The target is the flavoprotein alpha-component of sulfite reductase from Pseudoalteromonas, possibly only one domain of it. In this enzyme, the flavoprotein passes electrons from NADPH towards the site where sulfite is reduced.

Target sequence: MKNLSIIVGSQMGSAEYVAEQIQEALVEHDIHATVHEHPVLSEIKDNAWLICTSTHGAGELPDNIQSFASDLAEVAQLTHLTYAVIGLGDSSYDQFNQAAKELDQHLASKGAVKLVDRLEVDAQSEELPEDIALAWLPQLLAKL

The binder is a nanobody, a single antibody domain that usually recognizes its target through three loops, CDR1 to CDR3. Residues are numbered sequentially along each chain shown.

Starting nanobody: EVQLVESGGGLVQAGGSLRLSCVASGITSPLSPLAWYRQPPGNERDWVATIYLGVKIYADSVKGRFTVSRDNAKNTLYLQMNSLEPEDTATYYCWDFELRIWGQGTLVTVSS

Modelled complex:
């Protein structure tokens, strides 16, 4: 049995919905996922993380994960951690998926191990964000 | 026993196109997630594209240039590669997530 923390950054609920769909799908694969809609770093005990975040404003983190990111910046190293990132964004903006890119880079700089390349979900896509994430999920499962 | 056999690789000039095929030699599930991966010389195997339940997803480096498709009647997975760049040079593999099997690979070389 694997345990996964899904850490959500969402301003309008889209990243939250994607995370919930992934959590539901993971049950069929004997993975217990805990969705953190208001993540507090000290309360997250799992050593495997899935970051699922949109980008707010001109490339900023959603409000609900700004404290989490600030606390993360003070951590010296995360060499025990494995992770993956899903970014929700819109390629019509210059700062496409910037929040997800910055979190990905930050985790890697602290020695966390990326399981798969970051998934960039584009609002310009004809596919629904949750369908894109579910089609991607087998890649993550192969590494868990 | 199922085997996956890739074909269609070769030498092509930058800006050119190739279509790769991956044929299954046995019974496969039309519901299985199928993917293309590539291994650049001296590097690890990188994900390129997946088709699962009719949904197609792509690595950022190939979005807009590559199209994955599937013909279940022929047990064949395709990768249409357009606007090829030298960085696309790699051995291309197909992967079946349910059966956990790879094909033998087909070499694509893109010259500048």
């Amino acid at each position: 049995m694997k345990n996964l923390s899904i850490i959500v950054g969402s301003q309008m609920g889209s990243a939250e919905y994607v995370a919930e769909q992934i959590q539901e799908a993971l049950v069929e694969h004997d993975i217990h996922a805990t969705v953190h809609e208001h993540p507090v770093l000290s309360e997250i005990k799992d050593n495997a993380w899935l970051i699922c975040t949109s980008t707010h404003g001109a490339g900023e983190l959603p409000d609900n994960i700004q404290s989490f990111a600030s606390d993360l910046a003070e951590v010296a190293q995360l060499t025990h951690l494995t992770y993956a990132v899903i970014g929700l964004g819109d390629s019509s903006y210059d700062q496409f998926n910037q929040a997800a890119k910055e979190l990905d880079q930050h985790l890697a700089s602290k020695g966390a191990v990326k399981l798969v390349d970051r998934l960039e979900v584009d609002a310009q896509s004809e596919e629904l964000p949750e369908d894109i994430a579910l089609a991607w999920l087998p890649q993550l499962l192969a590494k868990l | 026993e199922v085997q996956l056999v890739e074909s269609g690789g070769g030498l092509v000039q930058a800006g050119g196109s190739l279509r790769l095929s991956c044929v299954a030699s046995g019974i496969t599930s039309p519901l299985s997630p199928l993917a293309w991966y590539r291994q650049p010389p001296g590097n690890e195997r990188d994900w390129v594209a997946t088709i699962y339940l009719g949904v197609k997803i792509y690595a950022d480096s190939v979005k807009g240039r590559f199209t994955v498709s599937r013909d279940n009647a022929k047990n064949t997975l395709y990768l249409q590669m357009n606007s090829l760049e030298p960085e696309d040079t790699a051995t291309y593999y197909c992967w079946d997530f349910e059966l956990r099997i790879w094909g033998q690979g087909t070499l694509v070389t893109v010259s500048s």

Every structure and binding outcome described here was computed, not measured in a laboratory.

In the starting model, the nanobody sat on a largely helical patch of the target. Pro33 in CDR1 lay against target Pro138. From CDR2, Tyr52 touched Ala135 and Pro138, Val55 met Glu127, Asp131 and Ala135, and Ile57 covered Ala135 and Trp136. Phe97 in CDR3 rested on Pro138 and Gln139, and framework Trp47 packed against Gln139 and hydrogen-bonded to it. Framework Asp60 sat near target Glu120, a pairing of like charges. This design was the first reference.

## Trial 1: Pro33Ile

The mutation Pro33Ile, in CDR1, was predicted to bind far better than the reference, and it was carried forward. Pro33 had touched only target Pro138; Ile33 packed against both Leu134 and Pro138. The whole pose also shifted. The side chains of binder Tyr37 and Thr50 gained hydrogen bonds to the backbone of Pro138 and Ala135, and Asp60 moved away from Glu120. A plausible reason is that the larger aliphatic side chain suited this greasy surface, though its effect cannot be separated from the shift.

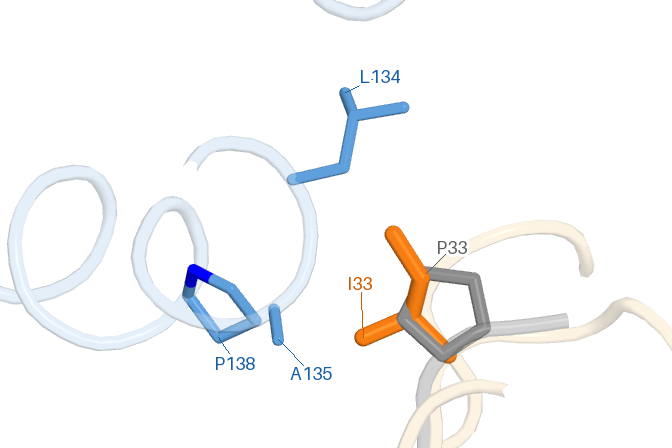
Pro33Ile near target Leu134, Ala135 and Pro138, with the old side chain in gray, the new one in orange and target residues in blue. Here and below, any dashes link polar atoms that lie close in one sampled model; some don't hold up in repeat predictions, and the text doesn't count them.

## Trial 2: Ile33Asn

Ile33Asn changed the same CDR1 position, and the variant was predicted to bind far worse. The reference kept Ile33, which packed on target Leu134 and Pro138. With Asn33, the model gave no placement firm enough to read contacts from. The likely problem is polarity: an amide is a poor match for two nonpolar neighbors.

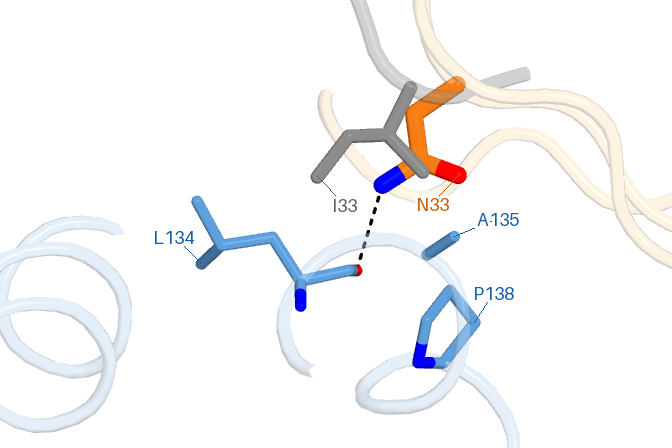
Ile33Asn near target Leu134, Ala135 and Pro138.

## Trial 3: Leu53Met/Phe97Arg

This trial joined Leu53Met in CDR2 to Phe97Arg in CDR3. The pair was predicted to bind far worse, so neither mutation was kept. In the reference, Leu53 only grazed target Asp131, while Phe97 packed among Ala25, His29, Leu137 and Leu141 and its backbone hydrogen-bonded to His29. The variant had no reliable pose. Placing a charged arginine among mostly nonpolar residues may have been costly, but the trial does not separate the two changes.

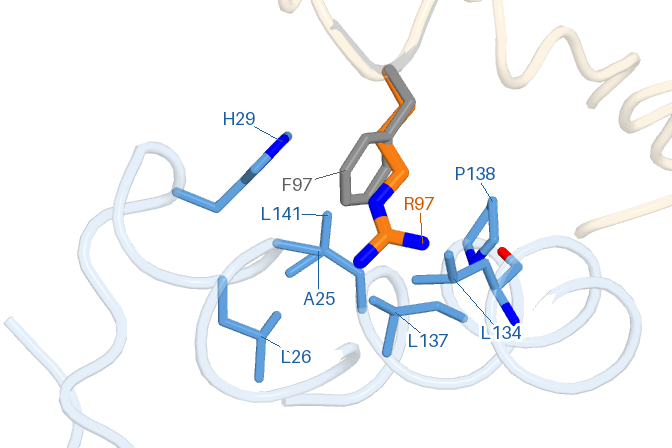
Phe97Arg, laid onto the earlier design's pose, near target residues including Ala25, His29, Leu137 and Leu141.

## Trial 4: Tyr52Asn

Tyr52Asn, in CDR2, was predicted to bind worse than the reference, which was retained. Tyr52 had spread over target Asp131, Leu134 and Ala135. Asn52 still packed on Ala135 and its side chain hydrogen-bonded to the backbone of Asp131, but contact with Leu134 was gone. Ile33 also lost its packing on Pro138. The new hydrogen bond probably did not make up for the smaller contact surface.

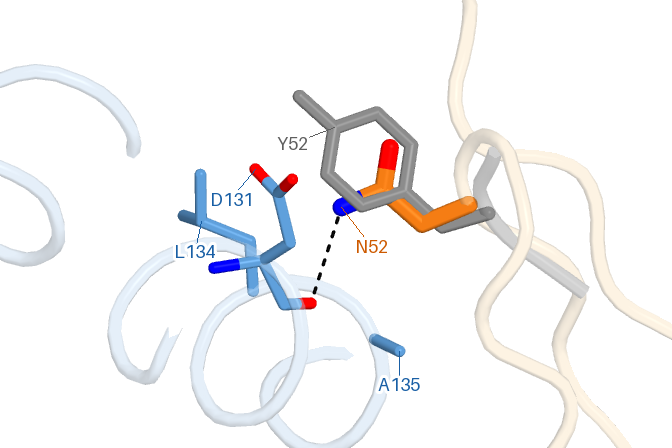
Tyr52Asn near target Asp131, Leu134 and Ala135.

## Trial 5: Tyr52Lys/Leu53Ile

Two neighboring CDR2 residues changed together in Tyr52Lys/Leu53Ile, a combination predicted to bind far worse. It was set aside. Lys52 kept the contacts of Tyr52 with target Asp131, Leu134 and Ala135 and added a salt bridge to Asp131. Binder Arg100 gained another, to Asp30. Against that, Ile53 held no steady contact and Ile33 no longer packed on Pro138. These losses look too modest to explain so large a drop, and the trial cannot assign it to either mutation.

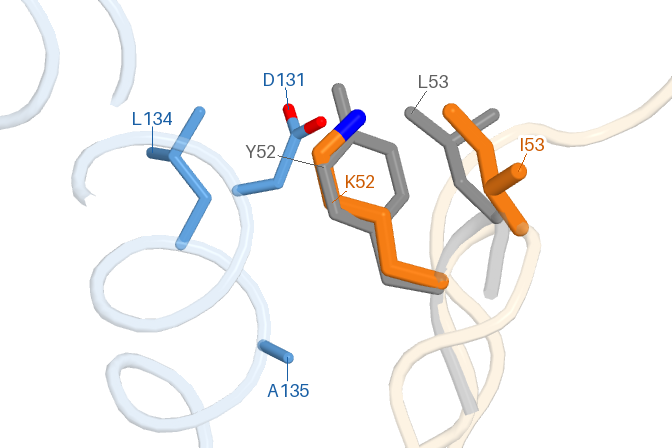
Tyr52Lys/Leu53Ile near target Asp131, Leu134 and Ala135.

## Trial 6: Leu53Phe

For Leu53Phe, in CDR2, the prediction was again far worse binding, and Leu53 stayed in the reference. Both side chains made only marginal contact with target Asp131, so the listed contacts do not explain the result. Phenylalanine's extra bulk may have been hard to accommodate, but that is a guess.

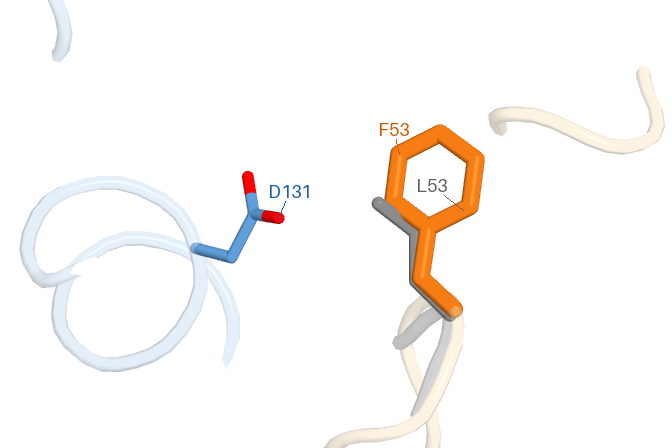
Leu53Phe near target Asp131.

## Trial 7: Thr50Phe/Ile57Tyr

Thr50Phe/Ile57Tyr put two aromatic rings into CDR2. It was predicted to bind far worse and was not adopted. Thr50 had packed on target Ala135 and hydrogen-bonded through its side chain to that residue's backbone; Ile57 had covered Ala135 and Trp136. No dependable pose emerged for the variant. Both new side chains are much larger, so crowding is a reasonable suspicion, with the blame unassigned between them.

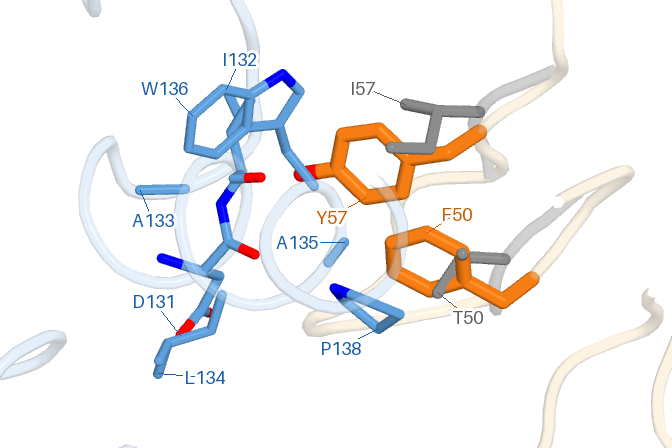
Thr50Phe/Ile57Tyr, laid onto the earlier design's pose, near target residues including Ala135 and Trp136.

## Trial 8: Val55Ser/Glu98Asp

Here Val55Ser in CDR2 was combined with Glu98Asp in CDR3, and the double mutant was predicted to bind worse. The reference did not change. Val55 had packed against target Glu127, Asp131, Ile132 and Ala135, whereas Ser55 merely brushed the same four. Asp98 lost the slight contact Glu98 had made with Glu28. The smaller, more polar serine probably filled the site less well, although Glu98Asp may have contributed.

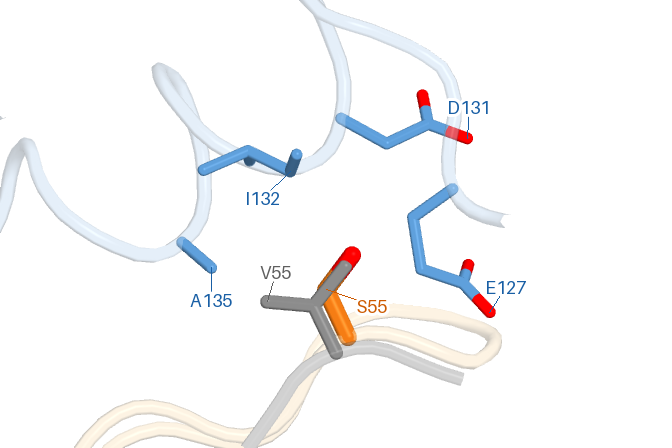
Val55Ser near target Glu127, Asp131, Ile132 and Ala135.

## Trial 9: Tyr52Phe/Ile57Asp

Tyr52Phe/Ile57Asp, both in CDR2, was predicted to bind far worse than the reference and went no further. The first mutation removes a hydroxyl from the ring that lay on target Asp131, Leu134 and Ala135. The second replaces an aliphatic side chain on Ala135 and Trp136 with a charged one. The resulting pose could not be trusted. The acid at 57 seems the more disruptive change, but the pair was not separated.

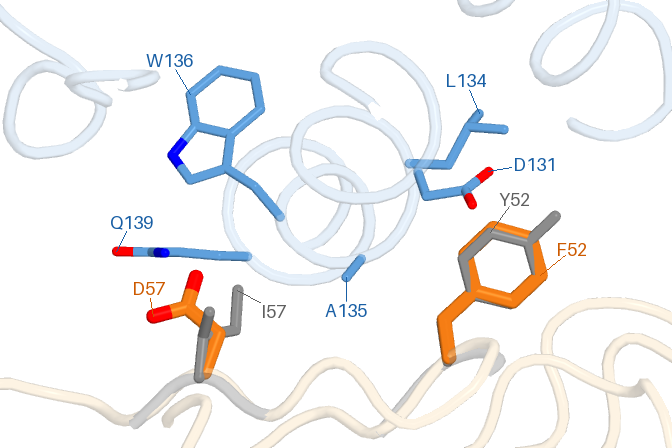
Tyr52Phe/Ile57Asp, laid onto the earlier design's pose, near target residues including Asp131, Leu134, Ala135 and Trp136.

## Trial 10: Val55Lys/Phe97Trp

Val55Lys in CDR2 was paired with Phe97Trp in CDR3. Predicted binding became far worse, and the reference stood. Val55 had packed beside target Glu127, Asp131, Ile132 and Ala135; Phe97 had occupied the area around Ala25, His29, Leu137 and Leu141. Neither new side chain could be placed with confidence. Tryptophan may be too large for the space phenylalanine filled, yet lysine could equally be responsible.

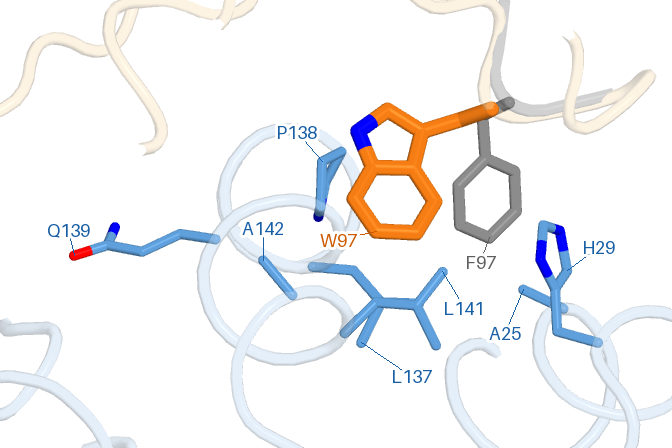
Phe97Trp, laid onto the earlier design's pose, near target residues including Ala25, His29, Leu137 and Leu141.

## Trial 11: Ile57Met/Phe97Tyr

The combination Ile57Met/Phe97Tyr, spanning CDR2 and CDR3, was predicted to bind far worse, leaving the reference as it was. Met57 kept the contacts with target Ala135 and Trp136 and added Ile132. Tyr97 still packed on His29, Leu137 and Leu141 and gained Pro138, but it lost Ala25 and the backbone hydrogen bond to His29. The changes at 97 may matter more, though the contacts alone do not settle it.

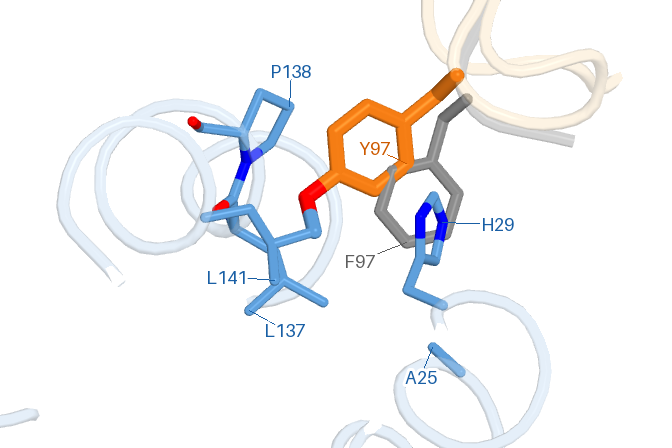
Phe97Tyr near target Ala25, His29, Leu137, Pro138 and Leu141.

## Trial 12: Tyr52Lys

Tyr52Lys was now tested alone in CDR2, and it was predicted to bind worse than the reference, so Tyr52 remained. Lys52 touched the same target residues, Asp131, Leu134 and Ala135, and formed a salt bridge with Asp131. The attraction of opposite charges evidently did not compensate in the model, perhaps because the aromatic ring was lost.

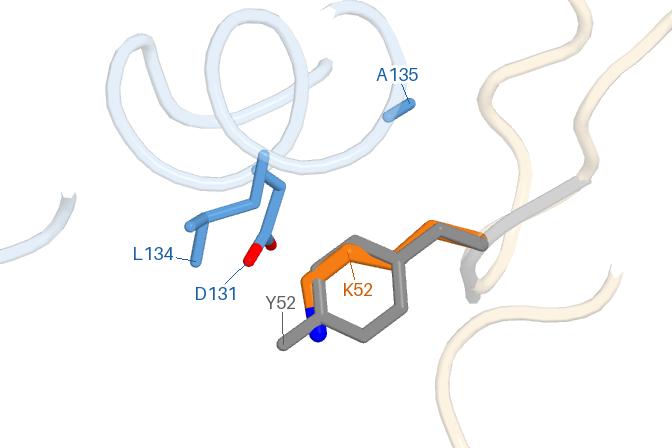
Tyr52Lys near target Asp131, Leu134 and Ala135.

## Trial 13: Val55Ile/Ile57Leu

Val55Ile/Ile57Leu altered two aliphatic residues of CDR2. The pair was predicted to bind better, and both mutations entered the reference. Ile55 packed on the same target residues as Val55 (Glu127, Asp131, Ile132 and Ala135), and Leu57 still covered Ala135 and Trp136. Leu53 now packed properly on Asp131, while Thr50 lost its hydrogen bond to the backbone of Ala135. Isoleucine's slightly greater bulk at 55 may have helped, but the two mutations were never separated.

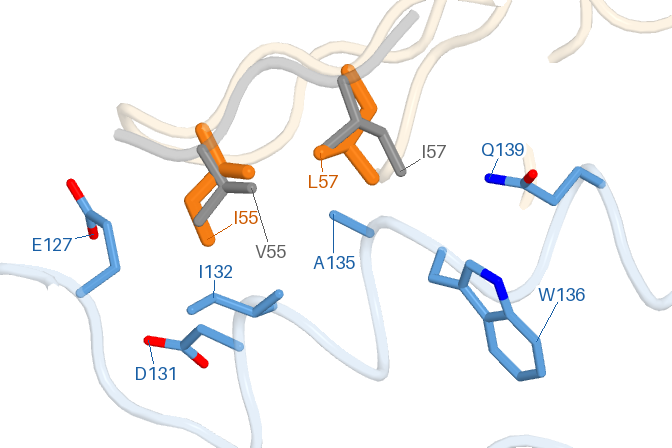
Val55Ile/Ile57Leu near target residues including Glu127, Asp131, Ile132, Ala135 and Trp136.

## Trial 14: Phe97Pro

Phe97Pro, a single change in CDR3, was predicted to bind far worse, and Phe97 was kept. That residue had packed on target Ala25, His29, Leu137 and Leu141, with a backbone hydrogen bond to His29. The model could not settle on a pose for the proline variant. Proline lacks the aromatic ring and has no backbone N-H to offer, either of which could have hurt.

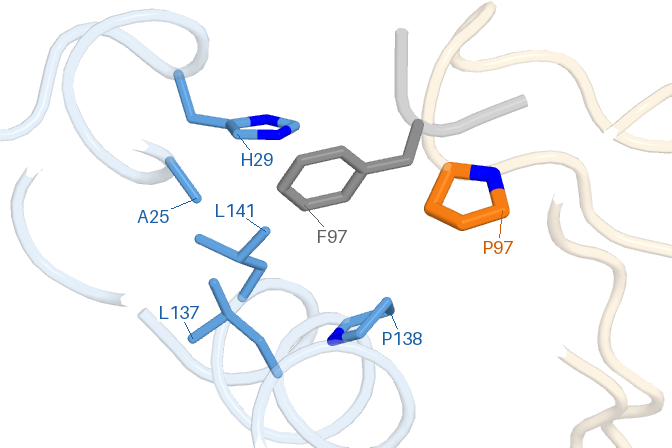
Phe97Pro near target Ala25, His29, Leu137, Pro138 and Leu141.

## Trial 15: Ala35Ser/Thr50Met

Ala35Ser in CDR1 and Thr50Met in CDR2 were introduced together. The double mutant was predicted to bind far worse and was dropped. Ala35 had made slight contact with target Pro138, and Thr50 had packed on Ala135. The variant's pose was too uncertain to compare. Methionine's greater length may not have fitted at 50, but the serine cannot be excluded as a cause.

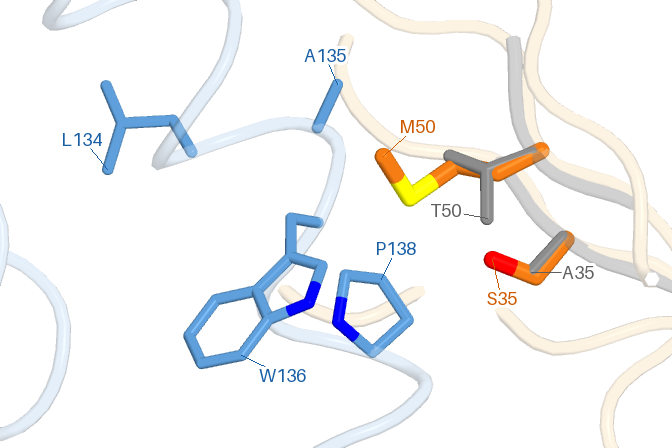
Ala35Ser/Thr50Met, laid onto the earlier design's pose, near target Leu134, Ala135, Trp136 and Pro138.

## Trial 16: Arg100Asn

Arg100Asn, in CDR3, was predicted to bind about as well as the reference, and it was not carried forward. The side chain of Arg100 had hydrogen-bonded to the backbone of target Glu28 and packed on Glu28 and His29. Asn100 kept only the packing on His29. The lost contacts apparently counted for little in the prediction.

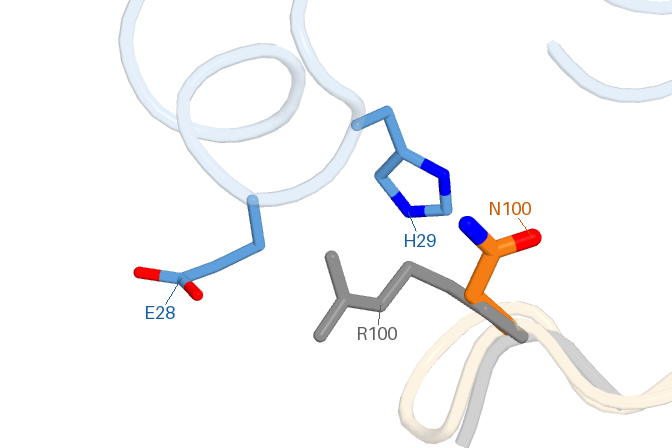
Arg100Asn near target Glu28 and His29.

## Trial 17: Tyr52Phe/Ile55Met

Tyr52Phe/Ile55Met returned to two CDR2 positions and was predicted to bind far worse, so the reference held. Tyr52 had packed on target Asp131, Leu134 and Ala135, and Ile55 on Glu127, Asp131, Ile132 and Ala135. No credible pose was obtained. Both replacements are largely nonpolar, so simple polarity offers no ready explanation, and the trial does not show which one mattered.

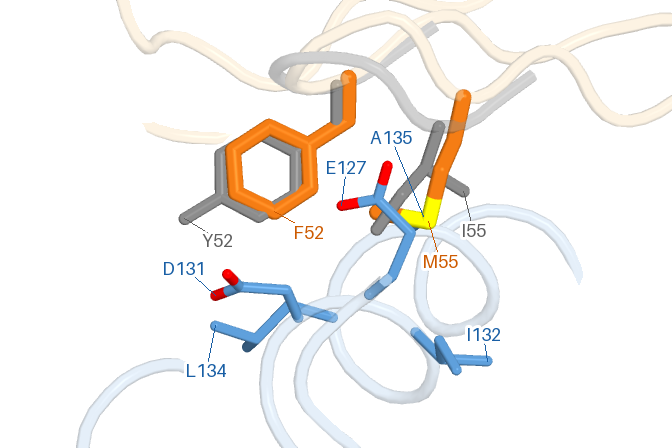
Tyr52Phe/Ile55Met near target Glu127, Asp131, Ile132, Leu134 and Ala135.

## The final design

The best design overall was the reference from Trial 13, carrying Pro33Ile/Val55Ile/Ile57Leu. It was predicted to bind far better than the starting nanobody, with moderate confidence in the modelled interface.

Final nanobody: EVQLVESGGGLVQAGGSLRLSCVASGITSPLSILAWYRQPPGNERDWVATIYLGIKLYADSVKGRFTVSRDNAKNTLYLQMNSLEPEDTATYYCWDFELRIWGQGTLVTVSS

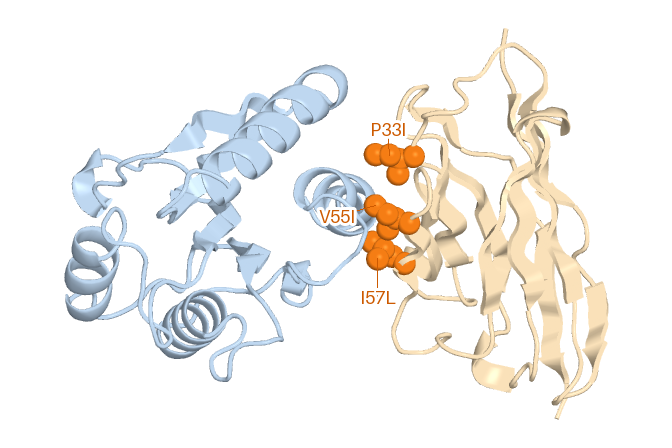
The whole final complex, with the target in pale blue, the binder in pale orange and the side chains that differ from the start shown as orange spheres.

## What this target wants from a binder

The predictions favor a nonpolar surface laid over target Leu134, Ala135, Trp136 and Pro138. At position 33, isoleucine was preferred to proline, and asparagine was strongly disfavored. At 55 and 57, the favored pair was isoleucine and leucine, but their separate contributions are unknown. Serine, lysine and methionine at 55, and tyrosine, aspartate and methionine at 57, appeared only in combinations that were predicted to be worse.

Tyrosine is the favored choice at 52. Asparagine and lysine each lowered predicted binding on their own, even with a new hydrogen bond or salt bridge at Asp131, so polar gains there should not be bought with the aromatic ring. Phenylalanine at 52 remains unresolved, since it was tried only alongside other changes. Leucine is the safer choice at 53, where phenylalanine alone was strongly disfavored.

In CDR3, Phe97 fills the area around Ala25, His29, Leu137 and Leu141. Proline there was strongly disfavored; arginine, tryptophan and tyrosine also failed to improve predicted binding, but always with a partner mutation. Threonine at 50 is best left alone, as larger replacements appeared only in much worse pairs. Position 100 looks more forgiving, since asparagine matched arginine in the prediction.